The target is a RelE/ParE family toxin from a type II toxin-antitoxin system of Pseudomonadota. The site spans its N-terminal loop, the following strand, and a helical surface mixing hydrophobic and acidic side chains. The binder is a nanobody.

Target sequence: MPHPFRINIAPLAEWTLKDIESFKSATIGAKLAAEFVDQLFLDSLAAISEDPTRYRFNHHLSQRGLSVRERLDPDSEYRMLCEFDGETIQVLMFCSMKQDFDTTLYRYQILK

Starting nanobody: EVQLVESGGGLVQAGGSLRLSCVASGITLSDRPIAWYRQPPGNERDWVATIFRDVTVYADSVKGRFTVSRDNAKNTLYLQMNSLEPEDTATYYCWDYREAIWGQGTLVTVSS

In silico complex, binder last:
């Protein structure tokens, strides 16, 4: 199996990382917030790049016919949503592990 | 044309140190995730470390012994390898996730 795969970072993924950073900045300051989101991003990239097929499909999105995988990061309490077509990993968005299905689907669909 | 050129490999005794370089052209290393990988003789490529902005994540096998750094003015990525072991013998590559390109590699041989 060839590794690593090409990674495309969707605009929504960049937007949601900036949104998380802005949210964290209010409590831990700009420097620590930037480090927080960079760590989340790099941990997610390292994990998904090794083998994207290890990460299960999001249950609720699968019921809607969408093949979107998720990687949970319990330490940060955030998740990454991505797609994988066998050659390219599409990093779609980052969101709280507490974010409900309707919110996740709404953001995915309006920014696709 | 995007190119990554690794250098600094060589023969070193176990316990020794070596610093590898990866010079990039056609891309700016500071605005994207870049990784070090290695390919031991007769084996597949293994992830070593990834850097993005001010955050670096490491494979467990190299934590505490290897350090990644970047010189933005020279558009160059470094891998400082300390406390080298025979198991570190490999061709070392840098990898740009966005362009999906490898460098030519630089061979490190660690003798016992």
């Amino acid at each position: 199996m060839p590794h690593p795969f090409r990674i495309n970072i969707a605009p929504l993924a960049e937007w949601t990382l900036k949104d998380i950073e802005s949210f964290k900045s209010a409590t831990i300051g700009a420097k620590l917030a930037a480090e927080f989101v960079d760590q989340l991003f790099l941990d997610s990239l390292a994990a998904i790049s090794e083998d994207p097929t290890r990460y299960r499909f999001n249950h609720h999105l699968s019921q809607r016919g969408l093949s979107v995988r998720e990687r949970l990061d319990p330490d940060s309490e955030y998740r990454m949503l991505c797609e994988f077509d066998g050659e390219t990993i599409q990093v779609l968005m980052f969101c709280s592990m507490k974010q409900d299905f309707d919110t996740t689907l709404y953001r995915y669909q309006i920014l696709k | 044309e995007v190119q990554l050129v690794e250098s600094g490999g060589g023969l070193v005794q176990a316990g020794g140190s070596l610093r590898l370089s990866c010079v990039a052209s056609g891309i700016t290393l500071s605005d994207r995730p870049i990784a070090w990988y290695r390919q031991p003789p007769g084996n597949e490529r293994d992830w070593v470390a990834t850097i993005f902005r001010d955050v670096t994540v490491y494979a467990d096998s190299v934590k505490g012994r290897f350090t990644v750094s970047r010189d933005n003015a020279k558009n160059t990525l470094y891998l400082q390898m300390n406390s080298l072991e025979p198991e570190d013998t490999a061709t070392y590559y840098c990898w740009d996730y966005r362009e999906a390109i490898w460098g030519q590699g630089t061979l490190v041989t660690v003798s016992s």

All structures and binding changes here are computed rather than measured. Numbering runs sequentially along each chain, not by an antibody scheme. Each mutant is built on the current lead, the best nanobody so far.

## Mutant 1

Tryptophan in place of Phe52, histidine in place of Val55 and tryptophan in place of Tyr97: a predicted impairment. The original residues touch target Ile7, Asp38, Phe41 and Leu42. Three larger side chains may crowd this surface, but the mutant has no reliable pose to confirm it.

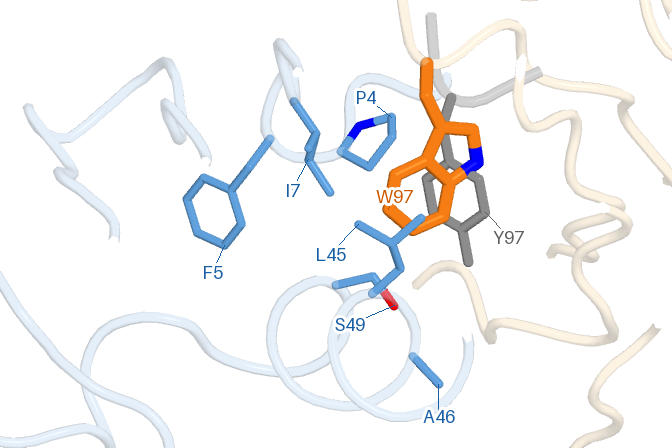
Tryptophan (orange) in place of Tyr97 (gray), with target residues including Ile7 and Leu45 in blue. Dashes in these pictures mark polar contacts in a single prediction; the text goes by what most predictions agree on, which may be fewer bonds.

## Mutant 2

Swapped into the current lead, tryptophan in place of Pro33, lysine in place of Val55 and aspartate in place of Glu99 impair predicted binding. Pro33 rests against target Phe41 and Leu45, where tryptophan may be too bulky. The new contacts are uncertain.

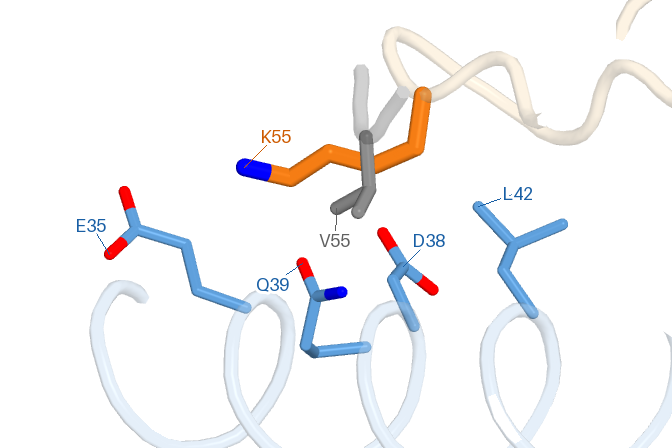
Lysine in place of Val55, near target Asp38, Gln39 and Leu42.

## Mutant 3

With leucine in place of Thr50, alanine in place of Val57 and glycine in place of Tyr97, the nanobody is expected to bind less strongly. Trimming positions 57 and 97 plausibly sacrifices packing on target Leu42 and Ile7, although no dependable structure emerges.

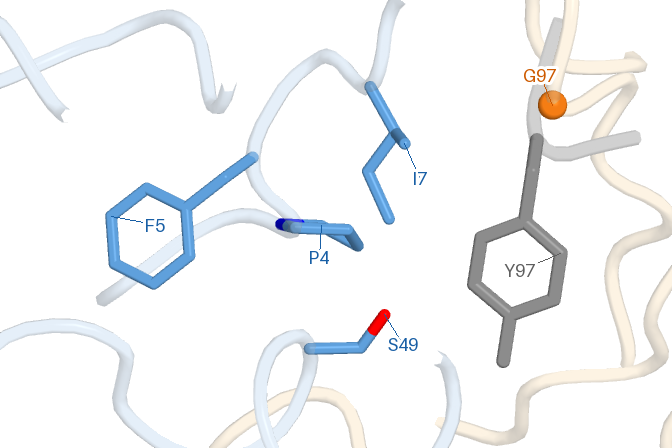
Glycine in place of Tyr97, near target Phe5 and Ile7.

## Mutant 4

The prediction for tryptophan in place of Phe52, serine in place of Val55 and asparagine in place of Arg98 is a large gain in affinity. In CDR2, the larger ring of Trp52 still covers target Phe41 and Leu42 and also reaches Asp38. Ser55 gives up valine's contact with target Leu42 but hydrogen-bonds to Asp38, a good use of a hydroxyl beside a carboxylate.

In CDR3, Asn98 keeps the backbone hydrogen bond to target Arg6 but loses the salt bridge to target Glu14. Elsewhere, binder Thr50 settles against target Leu42, and binder Arg53 gains a salt bridge to target Glu21. The credit cannot be divided, and all three substitutions are carried forward.

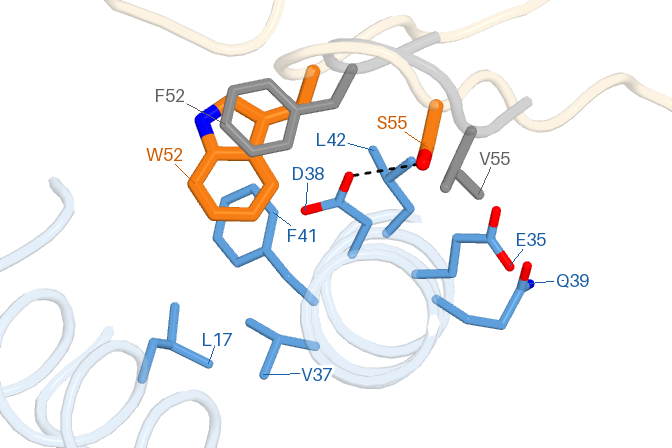
Tryptophan in place of Phe52 and serine in place of Val55, with target Asp38, Phe41 and Leu42.

## Mutant 5

Modelling suggests that aspartate in place of Arg53 hinders recognition. Arginine bridges target Glu21 and Asp38, whereas aspartate loses both salt bridges and puts a negative charge beside that same Asp38. Repulsion replacing attraction is the likely cause, despite a new backbone hydrogen bond from binder Glu99 to target Arg6.

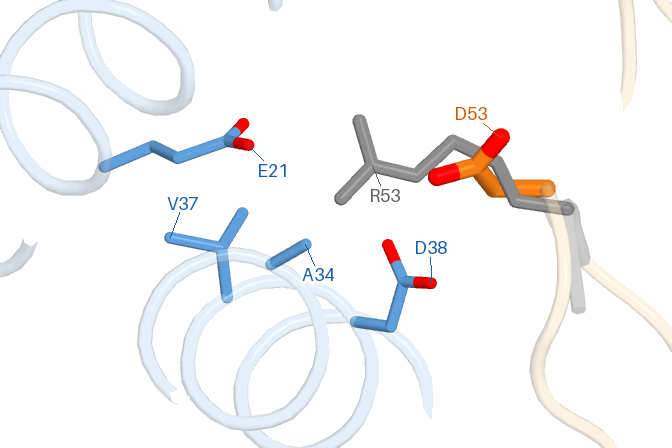
Aspartate in place of Arg53, near target Glu21 and Asp38.

## Mutant 6

Tyrosine in place of Trp52, lysine in place of Arg53 and methionine in place of Tyr97: a large predicted impairment. Met97 preserves tyrosine's contacts, but Tyr52 no longer reaches target Asp38, and Lys53 holds neither salt bridge. Positive charge alone seems a poor replacement for arginine's longer, branched side chain.

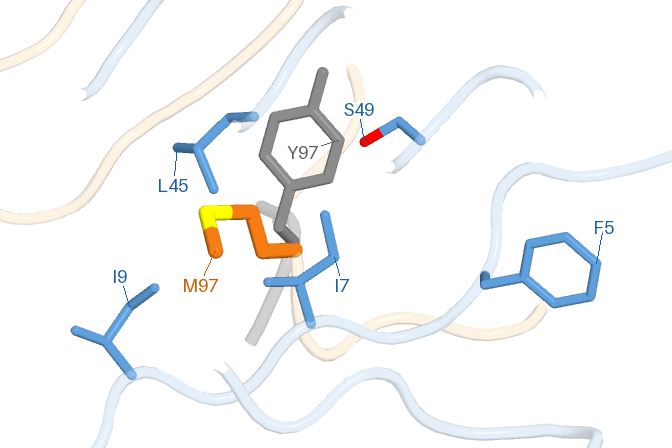
Methionine in place of Tyr97, beside target Ile7 and Leu45.

## Mutant 7

Introduced together, phenylalanine in place of Pro33, methionine in place of Val57 and glutamine in place of Tyr97 sharply weaken modelled binding. The old residues cover target Ile7, Phe41, Leu42 and Leu45. Added bulk or polarity may disturb this hydrophobic patch, but the mutant cannot be placed reliably.

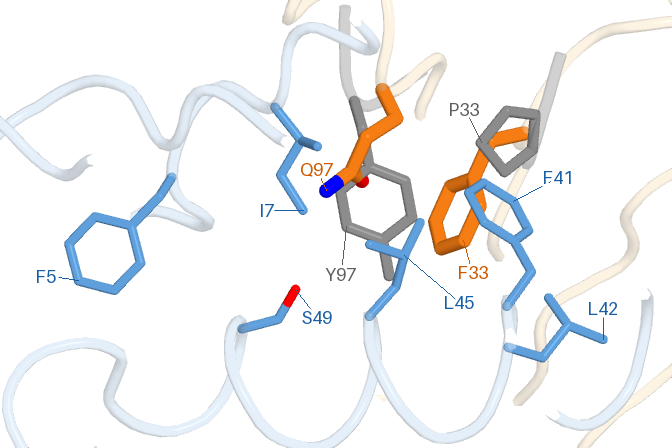
Glutamine in place of Tyr97 and phenylalanine in place of Pro33, with target Ile7, Phe41 and Leu45.

## Mutant 8

Given glutamate in place of Arg53, methionine in place of Ser55 and arginine in place of Tyr97, the nanobody is predicted to bind far less strongly. Its pose is unresolved, but neither Glu53 nor Met55 is equipped to reproduce the lead's polar bonds to target Asp38.

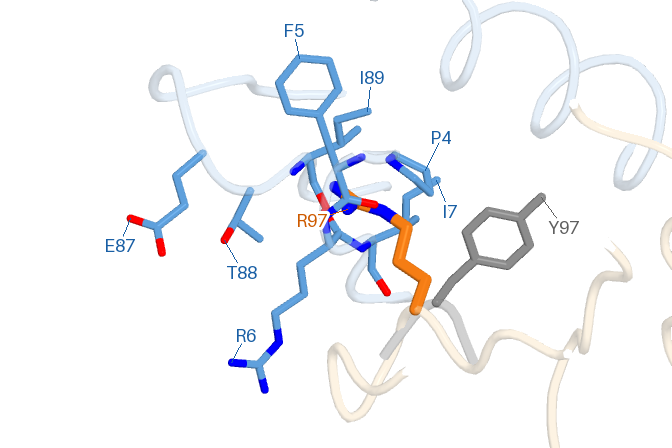
Arginine in place of Tyr97, laid onto the lead's pose near target Phe5, Arg6 and Ile7.

## Mutant 9

For threonine in place of Pro33, the computed result is a large loss in affinity. Both residues lie against target Phe41 and Leu45, so the contacts do not explain it. Proline's rigidity may matter in this version of CDR1.

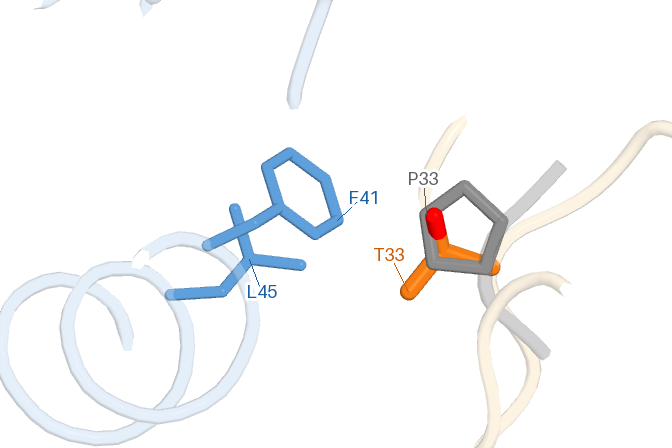
Threonine in place of Pro33, beside target Phe41 and Leu45.

## Mutant 10

The model suggests that lysine in place of Arg53, threonine in place of Val57 and phenylalanine in place of Tyr97 greatly hinder recognition. Lys53 only grazes target Asp38, forming neither salt bridge, and Phe97 loses target Leu45. Thr57 still meets target Leu42, and binder Glu44 picks up target Met1, apparently too little compensation.

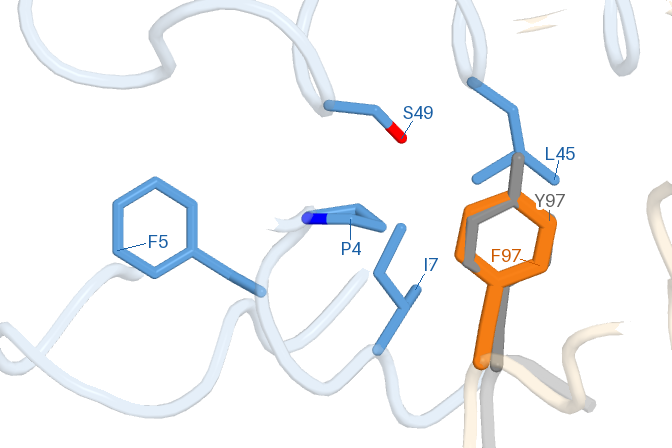
Phenylalanine in place of Tyr97, near target Ile7 and Leu45.

## Mutant 11

Isoleucine in place of Val57: a predicted improvement. Both side chains contact target Leu42. Isoleucine keeps valine's branching and adds one carbon, which may fill the space beside that leucine more fully. This mutant becomes the current lead.

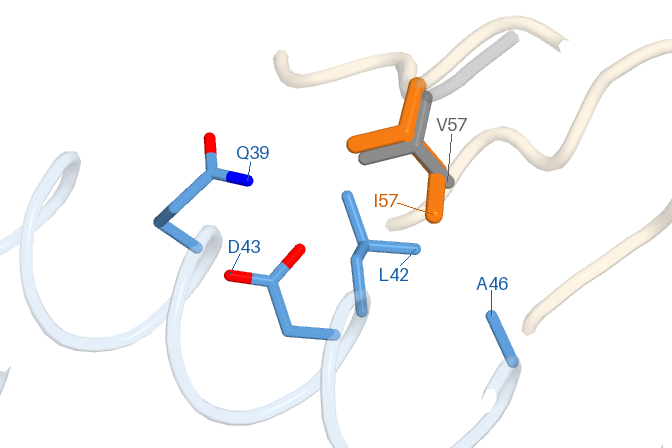
Isoleucine in place of Val57, with target Leu42 and Ala46.

## Mutant 12

Swapped into the new lead, lysine in place of Ser55 impairs predicted binding. Lysine lies along target Asp38, Gln39 and Leu42, but its hydrogen bond goes to Gln39 instead of Asp38. Serine's compact bond is perhaps worth more than extra contacts from a flexible chain.

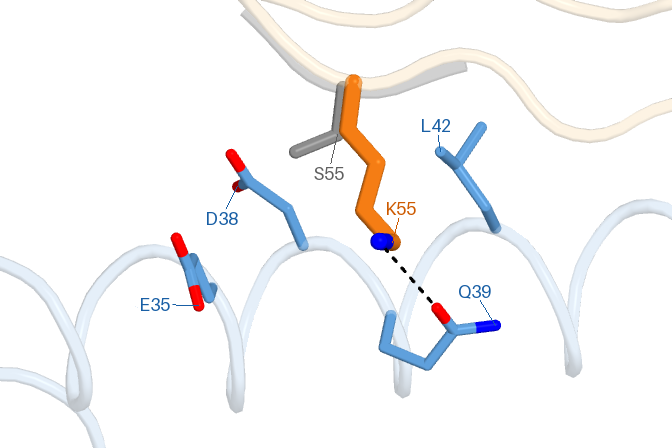
Lysine in place of Ser55, beside target Asp38, Gln39 and Leu42.

## Mutant 13

With isoleucine in place of Pro33, valine in place of Ile51 and tyrosine in place of Arg53, binding is expected to be far weaker. Tyrosine cannot replace arginine's salt bridges to target Glu21 and Asp38, although without a trustworthy pose the cause stays open.

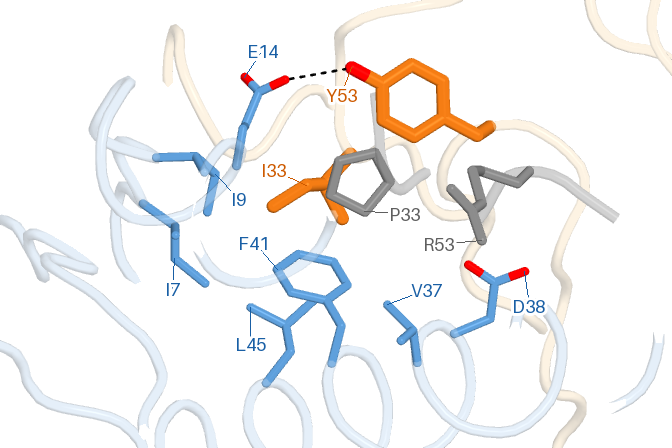
Tyrosine in place of Arg53 and isoleucine in place of Pro33, with target Asp38, Phe41 and Leu45.

## Mutant 14

The prediction for glycine in place of Asp31, histidine in place of Arg32 and threonine in place of Pro33 is a gain in affinity. Positions 31 and 32 make no lasting target contact before or after, while position 33 moves from target Phe41 and Leu45 to Ile7. In the framework, Tyr37 now hydrogen-bonds to the backbone of target Pro2, and binder Trp47 rests on that proline.

Threonine alone is unfavorable in mutant 9, so its new neighbors may let the loop sit differently. All three substitutions join the current lead.

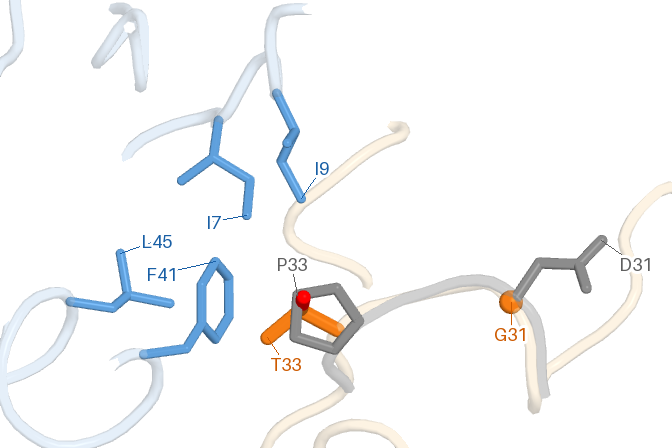
Threonine in place of Pro33 and glycine in place of Asp31, with target Ile7, Phe41 and Leu45.

## Mutant 15

Modelling suggests that tyrosine in place of Asp54, glycine in place of Ser55 and serine in place of Tyr97 severely hinder recognition. The resulting geometry is uncertain, but losing both the hydroxyl that bonds to target Asp38 and the ring against target Ile7 and Leu45 is plausibly costly.

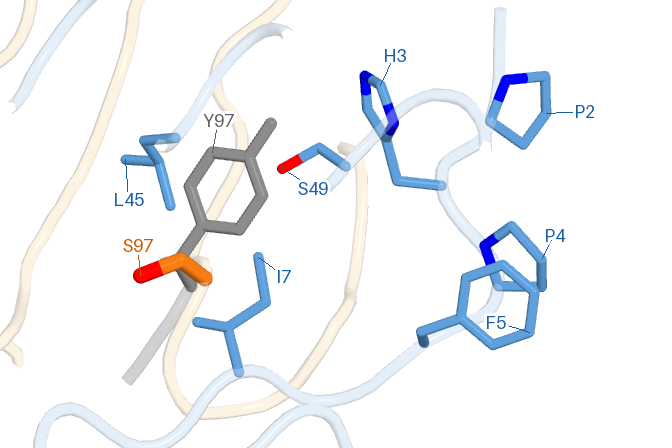
Serine in place of Tyr97, near target Ile7 and Leu45.

## Mutant 16

Leucine in place of Ile57: no real predicted difference. Either isomer contacts target Leu42, suggesting that hydrophobic size matters more here than branching. The lead keeps isoleucine.

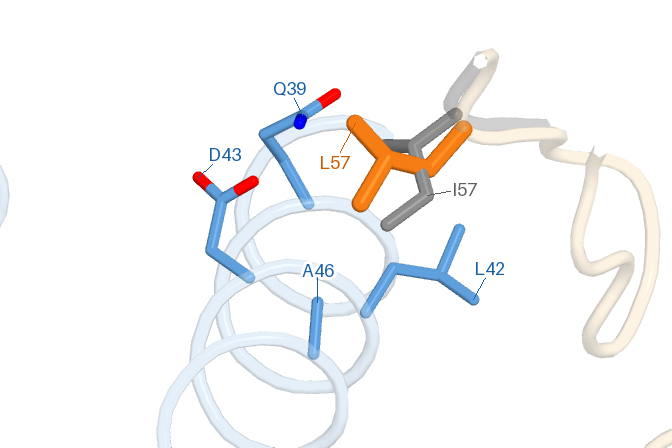
Leucine in place of Ile57, with target Leu42 and Ala46.

## What the target wants

The best design is mutant 14, predicted to bind far better than the start, with a confidently modelled interface. It carries Gly31, His32, Thr33, Trp52, Ser55, Ile57 and Asn98.

Final nanobody: EVQLVESGGGLVQAGGSLRLSCVASGITLSGHTIAWYRQPPGNERDWVATIWRDSTIYADSVKGRFTVSRDNAKNTLYLQMNSLEPEDTATYYCWDYNEAIWGQGTLVTVSS

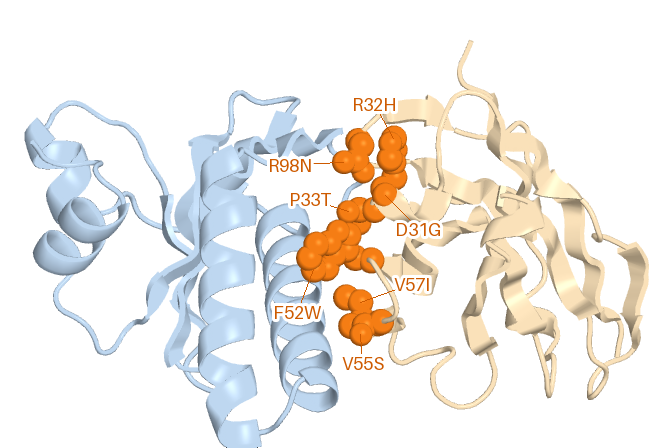
The final complex, with the target pale blue, the binder pale orange and side chains changed from the start as orange spheres.

The predictions favor a CDR2 that matches both sides of the helical surface's chemistry. A large aromatic, Trp52, covers target Leu17, Val37, Asp38, Phe41 and Leu42, while isoleucine or leucine at binder position 57 meets target Leu42. For the acids, binder Arg53 pairs with target Glu21 and Asp38, and the small binder Ser55 bonds to the latter.

Along the strand, binder Tyr97 pairs backbone to backbone with target Ile7 and packs against it and target Leu45. Every mutant replacing this tyrosine fares worse, though none changes it alone. Binder Asn98 and Ala100 meet target Arg6, and framework Tyr37, Trp47 and Trp102, with CDR3's Trp95, cover target Pro2 and Pro4.

The predictions disfavor an acid at binder position 53, lysine at 55, and the tested combinations that remove Arg53 or put bulky residues at 33. They favor Thr33 only in the design that also carries Gly31 and His32, so those three are best kept together.